# Mutating a helical minibinder against a Hyphomicrobium carrier domain

The target is a carrier domain-containing protein from an unclassified Hyphomicrobium: MPNLATAETTSTAEASAVLASMEAFFAQSSPGALTEPFGAQTALLSSGLLDSLSMLQLTTHLSDTFGIEFEDDDFTMENFATAGQIADLVAAKLTRSG

The starting binder has 81 residues: MDEEEFEEALEEFEARFFFAREFSRLFRRLRRGEVSEEELEEEIERIKRRIRRKIRASEAFERELDRQERYLEEEYKKAKR

In silico complex, binder last:
Amino acid sequence: MPNLATAETTSTAEASAVLASMEAFFAQSSPGALTEPFGAQTALLSSGLLDSLSMLQLTTHLSDTFGIEFEDDDFTMENFATAGQIADLVAAKLTRSG
Amino acid sequence: MDEEEFEEALEEFEARFFFAREFSRLFRRLRRGEVSEEELEEEIERIKRRIRRKIRASEAFERELDRQERYLEEEYKKAKR
Repeated sequence: MPNLATAETTSTAEASAVLASMEAFFAQSSPGALTEPFGAQTALLSSGLLDSLSMLQLTTHLSDTFGIEFEDDDFTMENFATAGQIADLVAAKLTRSG
Repeated sequence: MDEEEFEEALEEFEARFFFAREFSRLFRRLRRGEVSEEELEEEIERIKRRIRRKIRASEAFERELDRQERYLEEEYKKAKR
């Protein structure tokens, strides 16, 4: 009964799906801004990819795509510094919202 | 980065999150159909006043506020179609 392997990969697969969705968002909204391979380590705040408008647009995109909501307390530097941190936040919301 | 440069960067990021929280609240109300056109304009102006008390005015800052306002107005029109 290999159910443990399936359960353990679910949140990782969700974070990977979120990262791919974010890459597509930035490729469309800021063409040419992605000069390095996009991944969990991609800096969003220090690179200038996120400002106040793009942060609203990205979180709206993720809310619509994954059926989650961002709360006021989610808007912190720690949660938005890299693509991986946003992906982890969204993945955590997916596993809790069930 | 020296301490002064770090502090300035931190203040800039904190201002961006204040922006994001304020406009995200208004946008969520807009998406739920809880905002009339008059209320949208009033709330945008209220948020702008609060932000301007926290952030020194500049041409870049004002352009950012204008982009936010235009985005919300466009989304309102789409929600009412």

Binder helix 1 lies across a hydrophobic patch made of target L45, M55, F75, M77 and F80, and reaches an acidic edge at D64, E69 and D72. Binder helix 3 meets target D51 and the helix that follows, which presents S52, L53, L56 and Q57.

All structures and binding effects here are model predictions, and experiments might show something different. Each design is made from the best one so far, called the reference, and compared with it.

## Design 1: S36D

For S to D at position 36, predicted binding is about the same as the reference's. This binder loop position makes no steady target contact with either side chain, and the starting design remains the reference.

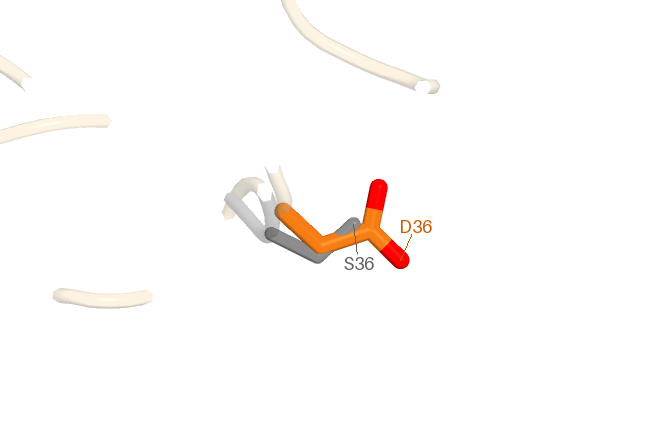
S to D at position 36, with the old side chain gray and the new one orange; target residues, blue in close-ups, are too distant to appear. In every panel, a dashed line is a polar contact in that particular model; the text counts only contacts that most of the models share.

## Design 2: F19R

Once F to R at position 19 is made, the binder is predicted to bind much as before. Packing against target S52 gives way to a hydrogen bond, and binder R16 settles against target D51, S52 and M55. The new contacts bring no clear benefit, so F19 stays.

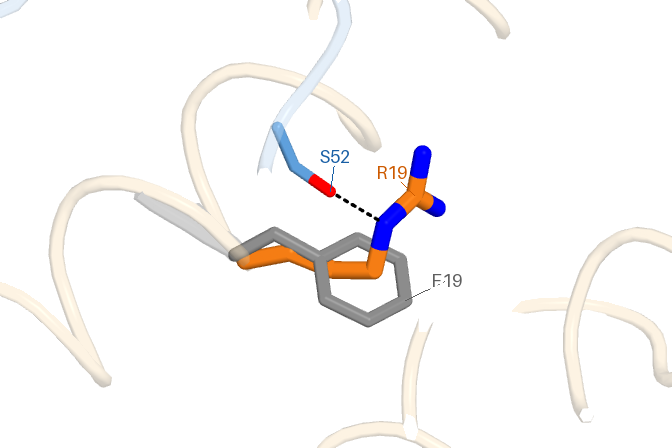
F to R at position 19, beside target S52.

## Design 3: F17L

The mutation assessed here is F to L at position 17, and its predicted binding is stronger than the reference's. Leucine still meets target M55, T76, M77 and F80 but lets go of L45 and F75, while binder E14 picks up target M77. The smaller side chain may sit more comfortably in the hydrophobic patch than a rigid ring. L17 is carried forward.

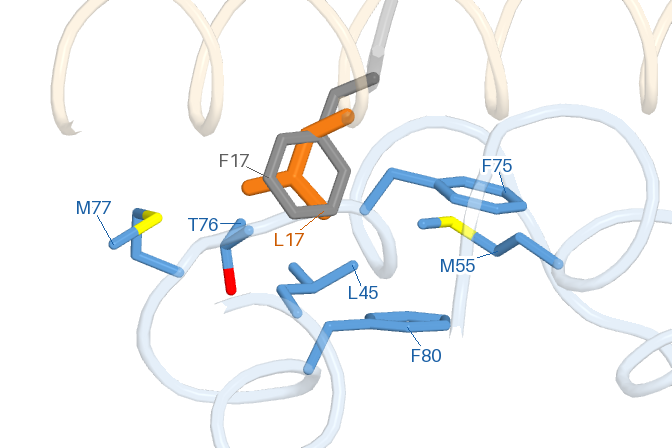
F to L at position 17, among target L45, M55, F75, T76, M77 and F80.

## Design 4: E64N

With E to N at position 64 present, the binder's hold is expected to loosen. The glutamate sits near the like charge of target D51, but it hydrogen bonds to both the backbone and side chain of target S52. Asparagine keeps only the side-chain bond and stops packing against D51. Those losses apparently outweigh the relief of repulsion and new hydrogen bonds from binder R16 and Q68. E64 stays.

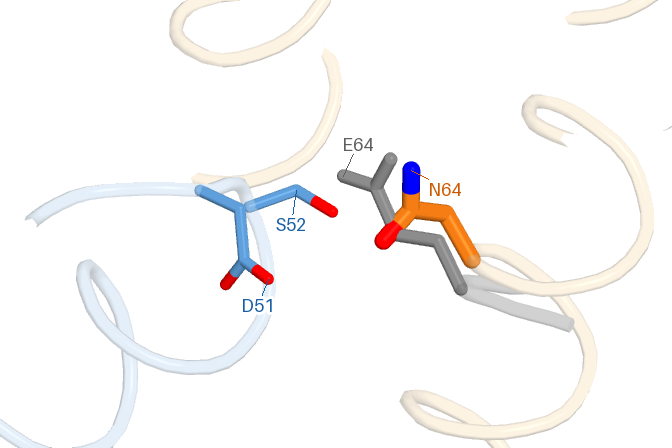
E to N at position 64, with target D51 and S52.

## Design 5: F13L, R16H and Q68N

If the binder takes F to L at position 13, R to H at position 16 and Q to N at position 68, it is predicted to bind far more strongly. L13 keeps target L45 and M77 and adds S46. H16 rests against target D51, whereas arginine only grazed M55. N68 still lies against target L53, but bonds to the side chain of S52 instead of its backbone.

Binder A20 also reaches S52, while binder R32 loses its salt bridge to target E69. Smaller side chains may let the helices seat better, though no single mutation can be credited. All three enter the reference.

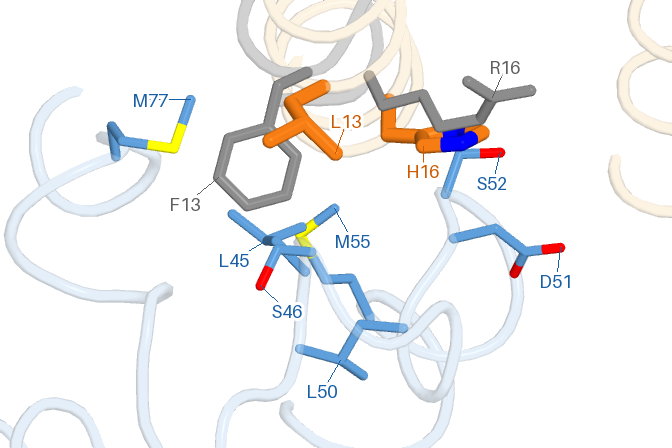
F to L at position 13 and R to H at position 16, with target L45, S46, L50, D51, S52, M55 and M77.

## Design 6: R28K, E64G and N68L

Modelling R to K at position 28, E to G at position 64 and N to L at position 68 suggests far poorer binding. K28 keeps the hydrogen bond to the target F70 backbone but loses the D72 salt bridge. G64 has no lasting contact, and L68 touches target L53 without bonding to S52. Binder H16 gains hydrogen bonds to S52, yet stripping that serine of its helix 3 partners is a plausible cause. None of the mutations is kept.

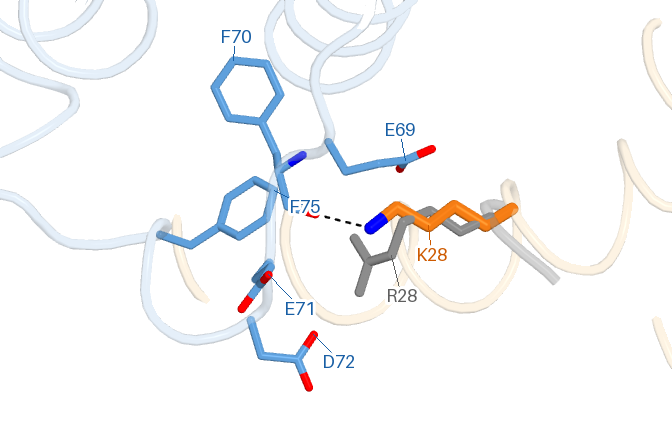
R to K at position 28, with target E69, F70, E71, D72 and F75.

## Design 7: R67F

For R to F at position 67, predicted binding deteriorates. Arginine forms a salt bridge with target D51, whereas the ring only brushes L53. The positive charge probably also helps binder E64 sit near D51. Binder R32 regains its bridge to target E69, but R67 stays.

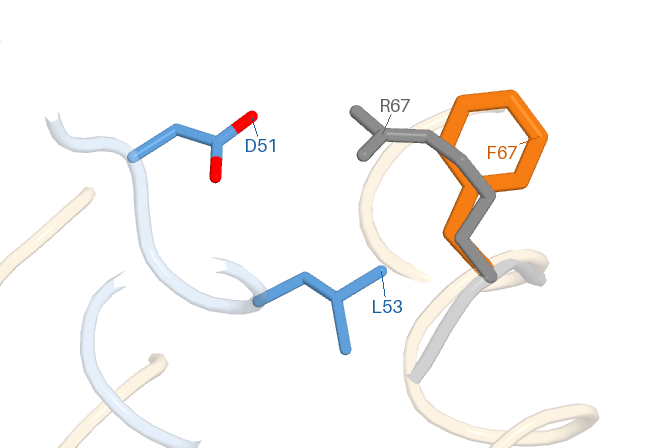
R to F at position 67, with target D51 and L53.

## Design 8: R21N

Once R to N at position 21 is made, the binder is predicted to bind more loosely. Both side chains lie against target D72 and F75, but the backbone hydrogen bond moves from F75 to D72. Arginine's longer reach seems to suit this loop better, and it is retained.

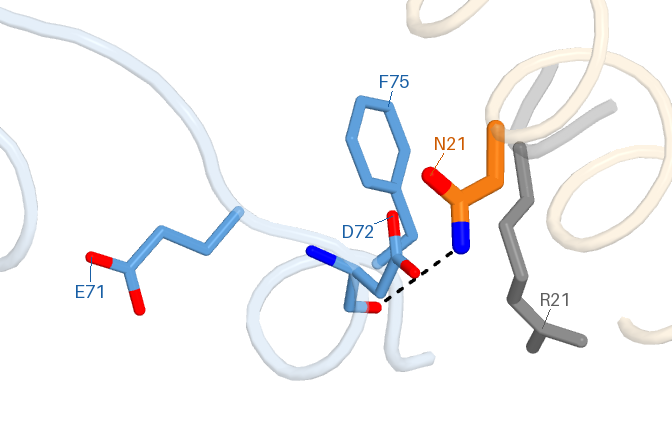
R to N at position 21, with target E71, D72 and F75.

## Design 9: F23L

Here the mutation is F to L at position 23, and computed binding is weaker than the reference's. Either residue only skims target L56, and binder L13 loses target S46. The direct contacts explain little; perhaps the ring supports the binder's own fold. F23 stays.

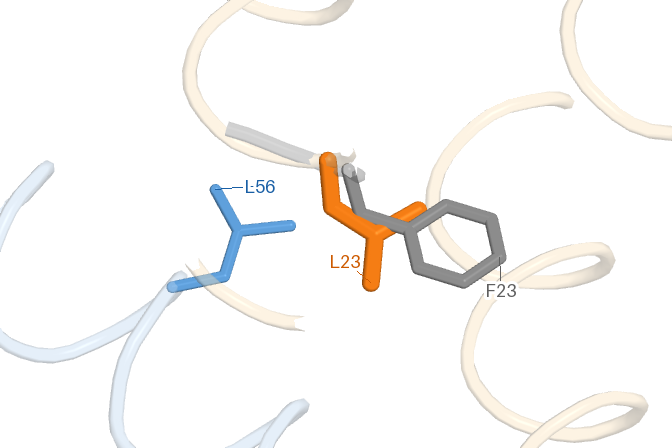
F to L at position 23, near target L56.

## Design 10: N68F

With N to F at position 68 in place, the modelled hold loosens. The ring spreads over target S52, L53 and L56 but cannot make asparagine's hydrogen bond to S52, and binder A20 loses that serine too. Although binder E64 gains a bond to the L53 backbone, the spot appears to prefer a small polar residue. N68 stays.

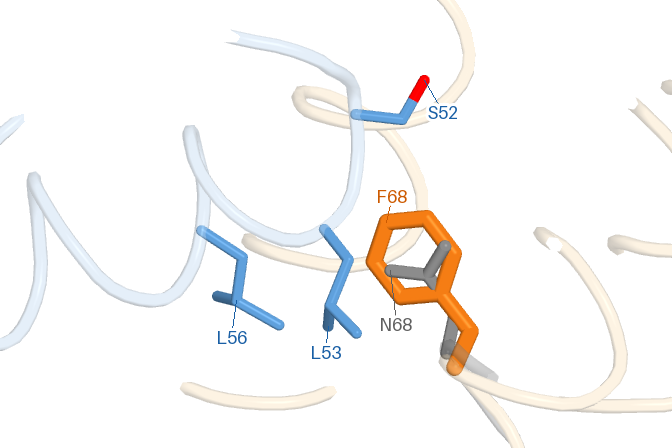
N to F at position 68, with target S52, L53 and L56.

## Design 11: H16V, L40I and N68F

If the binder takes H to V at position 16, L to I at position 40 and N to F at position 68, it is predicted to bind far less strongly. V16 keeps target D51 and adds packing and a backbone hydrogen bond with S52, while position 40, in helix 2, stays off the interface. F68 again trades its hydrogen bond for packing.

Binder L13 loses target S46, and binder L17 loses target L45 and F75, which suggests that helix 1 shifts. The drop exceeds that for F68 alone, so the other mutations probably contribute. The reference stands.

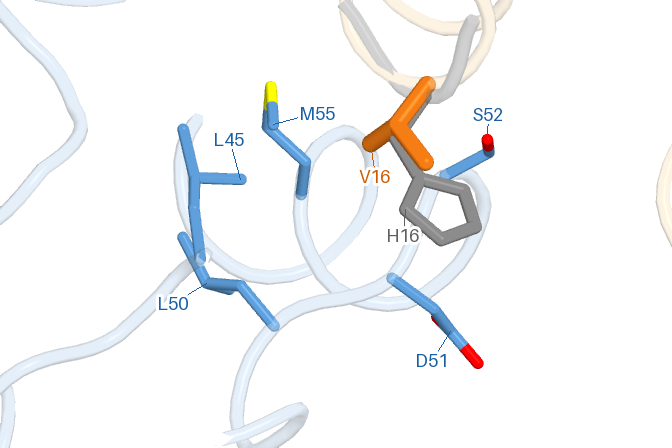
H to V at position 16, with target L45, L50, D51, S52 and M55.

## Design 12: R25M, E64N and Y71W

Modelling R to M at position 25, E to N at position 64 and Y to W at position 71 points to much poorer binding. M25 lies against target E71 and D72 without the salt bridge to D72, and N64 hardly reaches target D51 or S52. W71 keeps target L53, L56 and Q57 and adds T60, while binder R28 and R32 form salt bridges to target E69. N64 is a likely contributor, given design 4, but the effects cannot be separated. Nothing is carried forward.

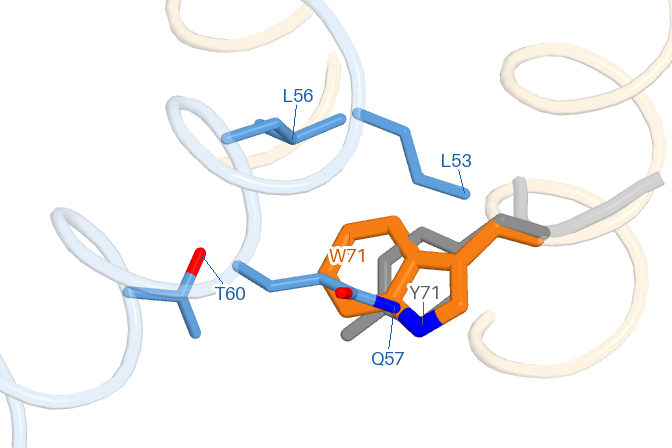
Y to W at position 71, with target L53, L56, Q57 and T60.

## Design 13: E64Y

For E to Y at position 64, predicted binding deteriorates sharply. Tyrosine makes only glancing contact with target S52, losing both hydrogen bonds and the packing against D51. Binder L13 and A20 also come away from target S46 and S52, respectively. A new bond from binder H16 to the S52 backbone seems a poor substitute for the carboxylate, and E64 stays.

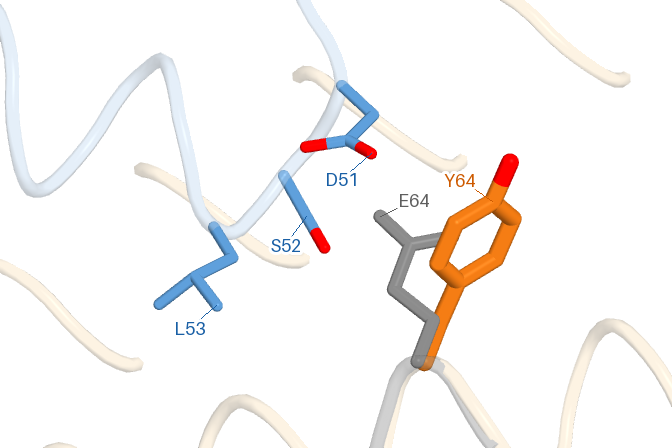
E to Y at position 64, with target D51, S52 and L53.

## Design 14: L17F

Once L to F at position 17 restores the original residue, the binder is expected to bind more loosely. In this background both side chains touch target L45, M55, F75, T76, M77 and F80, but with the ring present binder L13 loses target S46. As in design 3, fit seems to matter more than bulk. L17 stays.

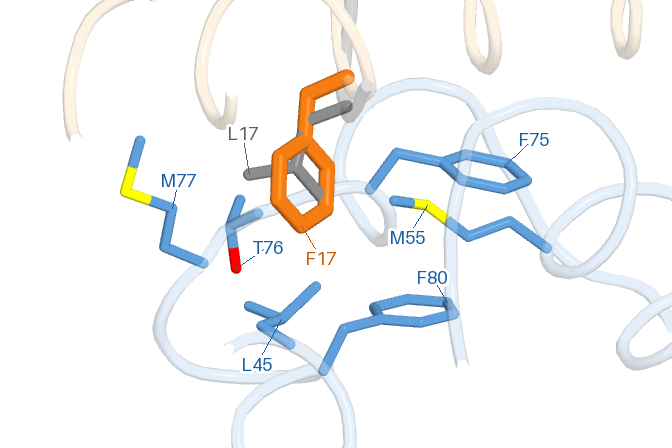
L to F at position 17, among target L45, M55, F75, T76, M77 and F80.

## Design 15: Y71G

The mutation under test is Y to G at position 71, and its predicted binding is far weaker than the reference's. Tyrosine covers target L53, L56 and Q57, while glycine scarcely meets L53, and binder L17 loses target F75. Uncovering that largely hydrophobic surface is the likely cost, and glycine may also destabilize helix 3. Y71 is retained.

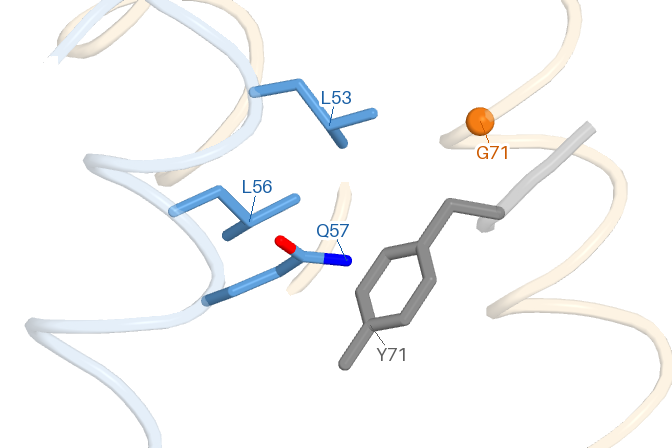
Y to G at position 71, with target L53, L56 and Q57.

## Design 16: F19Q

With F to Q at position 19 present, the binder's hold is predicted to tighten. Both residues rest against target S52, so the contacts do not explain the gain. A neutral amide may suit this polar spot, though polarity alone seems insufficient, since arginine made no clear difference in the starting background. Q19 joins the reference.

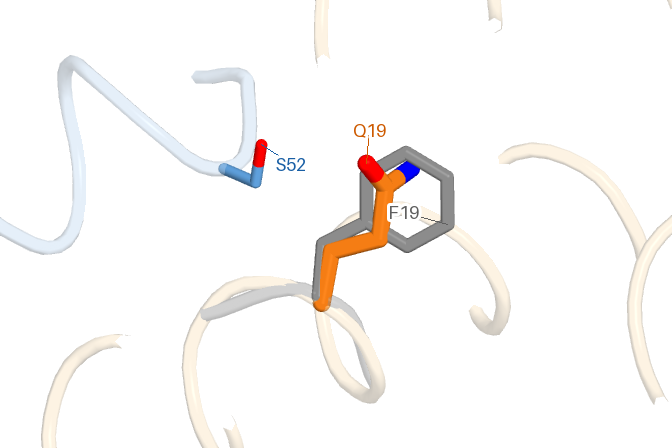
F to Q at position 19, beside target S52.

## Design 17: H16Q, L17F and R21Y

If the binder takes H to Q at position 16, L to F at position 17 and R to Y at position 21, it is expected to bind far less strongly. Q16 keeps target D51, but F17 loses target L45, and Y21 lies against target D72 and F75 without arginine's bonds to their backbones. Binder Q19, A20 and E64 each lose some packing as well. F17 is unfavorable alone, and the missing hydrogen bonds probably add to the cost. The reference stands.

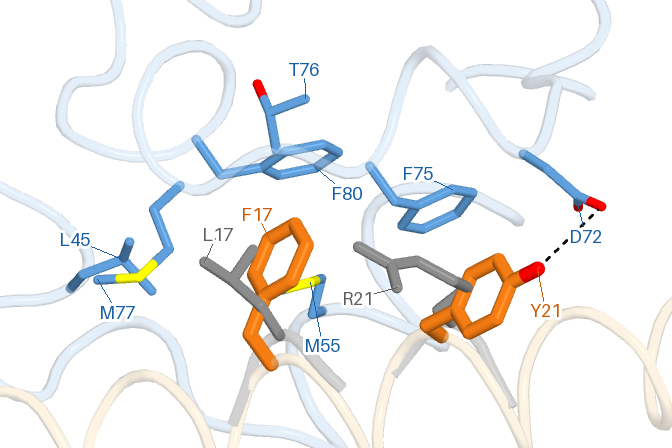
L to F at position 17 and R to Y at position 21, with target L45, M55, D72, F75, T76, M77 and F80.

## Design 18: R28K

Modelling R to K at position 28 suggests essentially unchanged binding. Lysine keeps the bond to the target F70 backbone and gives up the D72 salt bridge, perhaps cheaply because binder R25 also pairs with D72. This points toward positions 64 and 68 as the source of the drop in design 6. R28 stays.

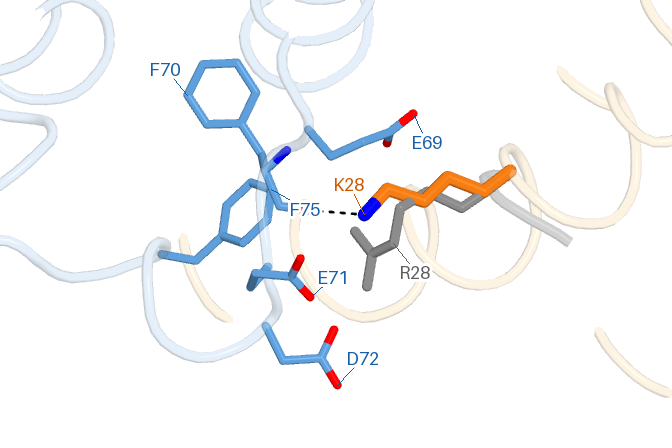
R to K at position 28, with target E69, F70, E71, D72 and F75.

## The final binder and what the target wants

The best overall is design 16, predicted to bind far better than the start: MDEEEFEEALEELEAHLFQAREFSRLFRRLRRGEVSEEELEEEIERIKRRIRRKIRASEAFERELDRNERYLEEEYKKAKR

It carries F to L at positions 13 and 17, R to H at position 16, F to Q at position 19 and Q to N at position 68.

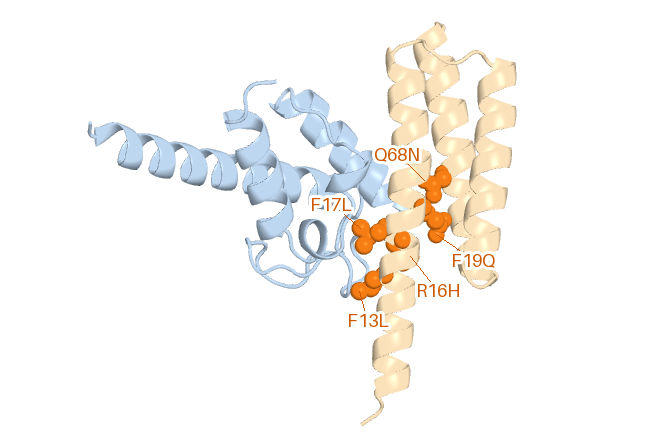
The whole final complex, with the target pale blue, the binder pale orange and side chains that differ from the start as orange spheres.

On the target's hydrophobic patch, the predictions favor leucine over phenylalanine at binder position 17. L13 and H16 lie alongside, though their benefit is seen only together with N68. Aromatic residues are favored elsewhere: Y71 to cover target L53, L56 and Q57, and F23 despite its slight contact.

Around target D51 and S52, the predictions favor specific polar partners on the binder: E64 bonding to the serine's backbone and side chain, N68 bonding to its side chain, R67 pairing with the aspartate, and neutral Q19 nearby. Along the target stretch from F70 to F75, they favor binder R21 for its reach to the backbone, while position 28 accepts arginine or lysine.

The changes to avoid, by these predictions, are replacing E64 with asparagine or tyrosine despite its like-charged neighbor, trading the polar bonds at 67 or 68 for a ring, and removing the side chain at 71.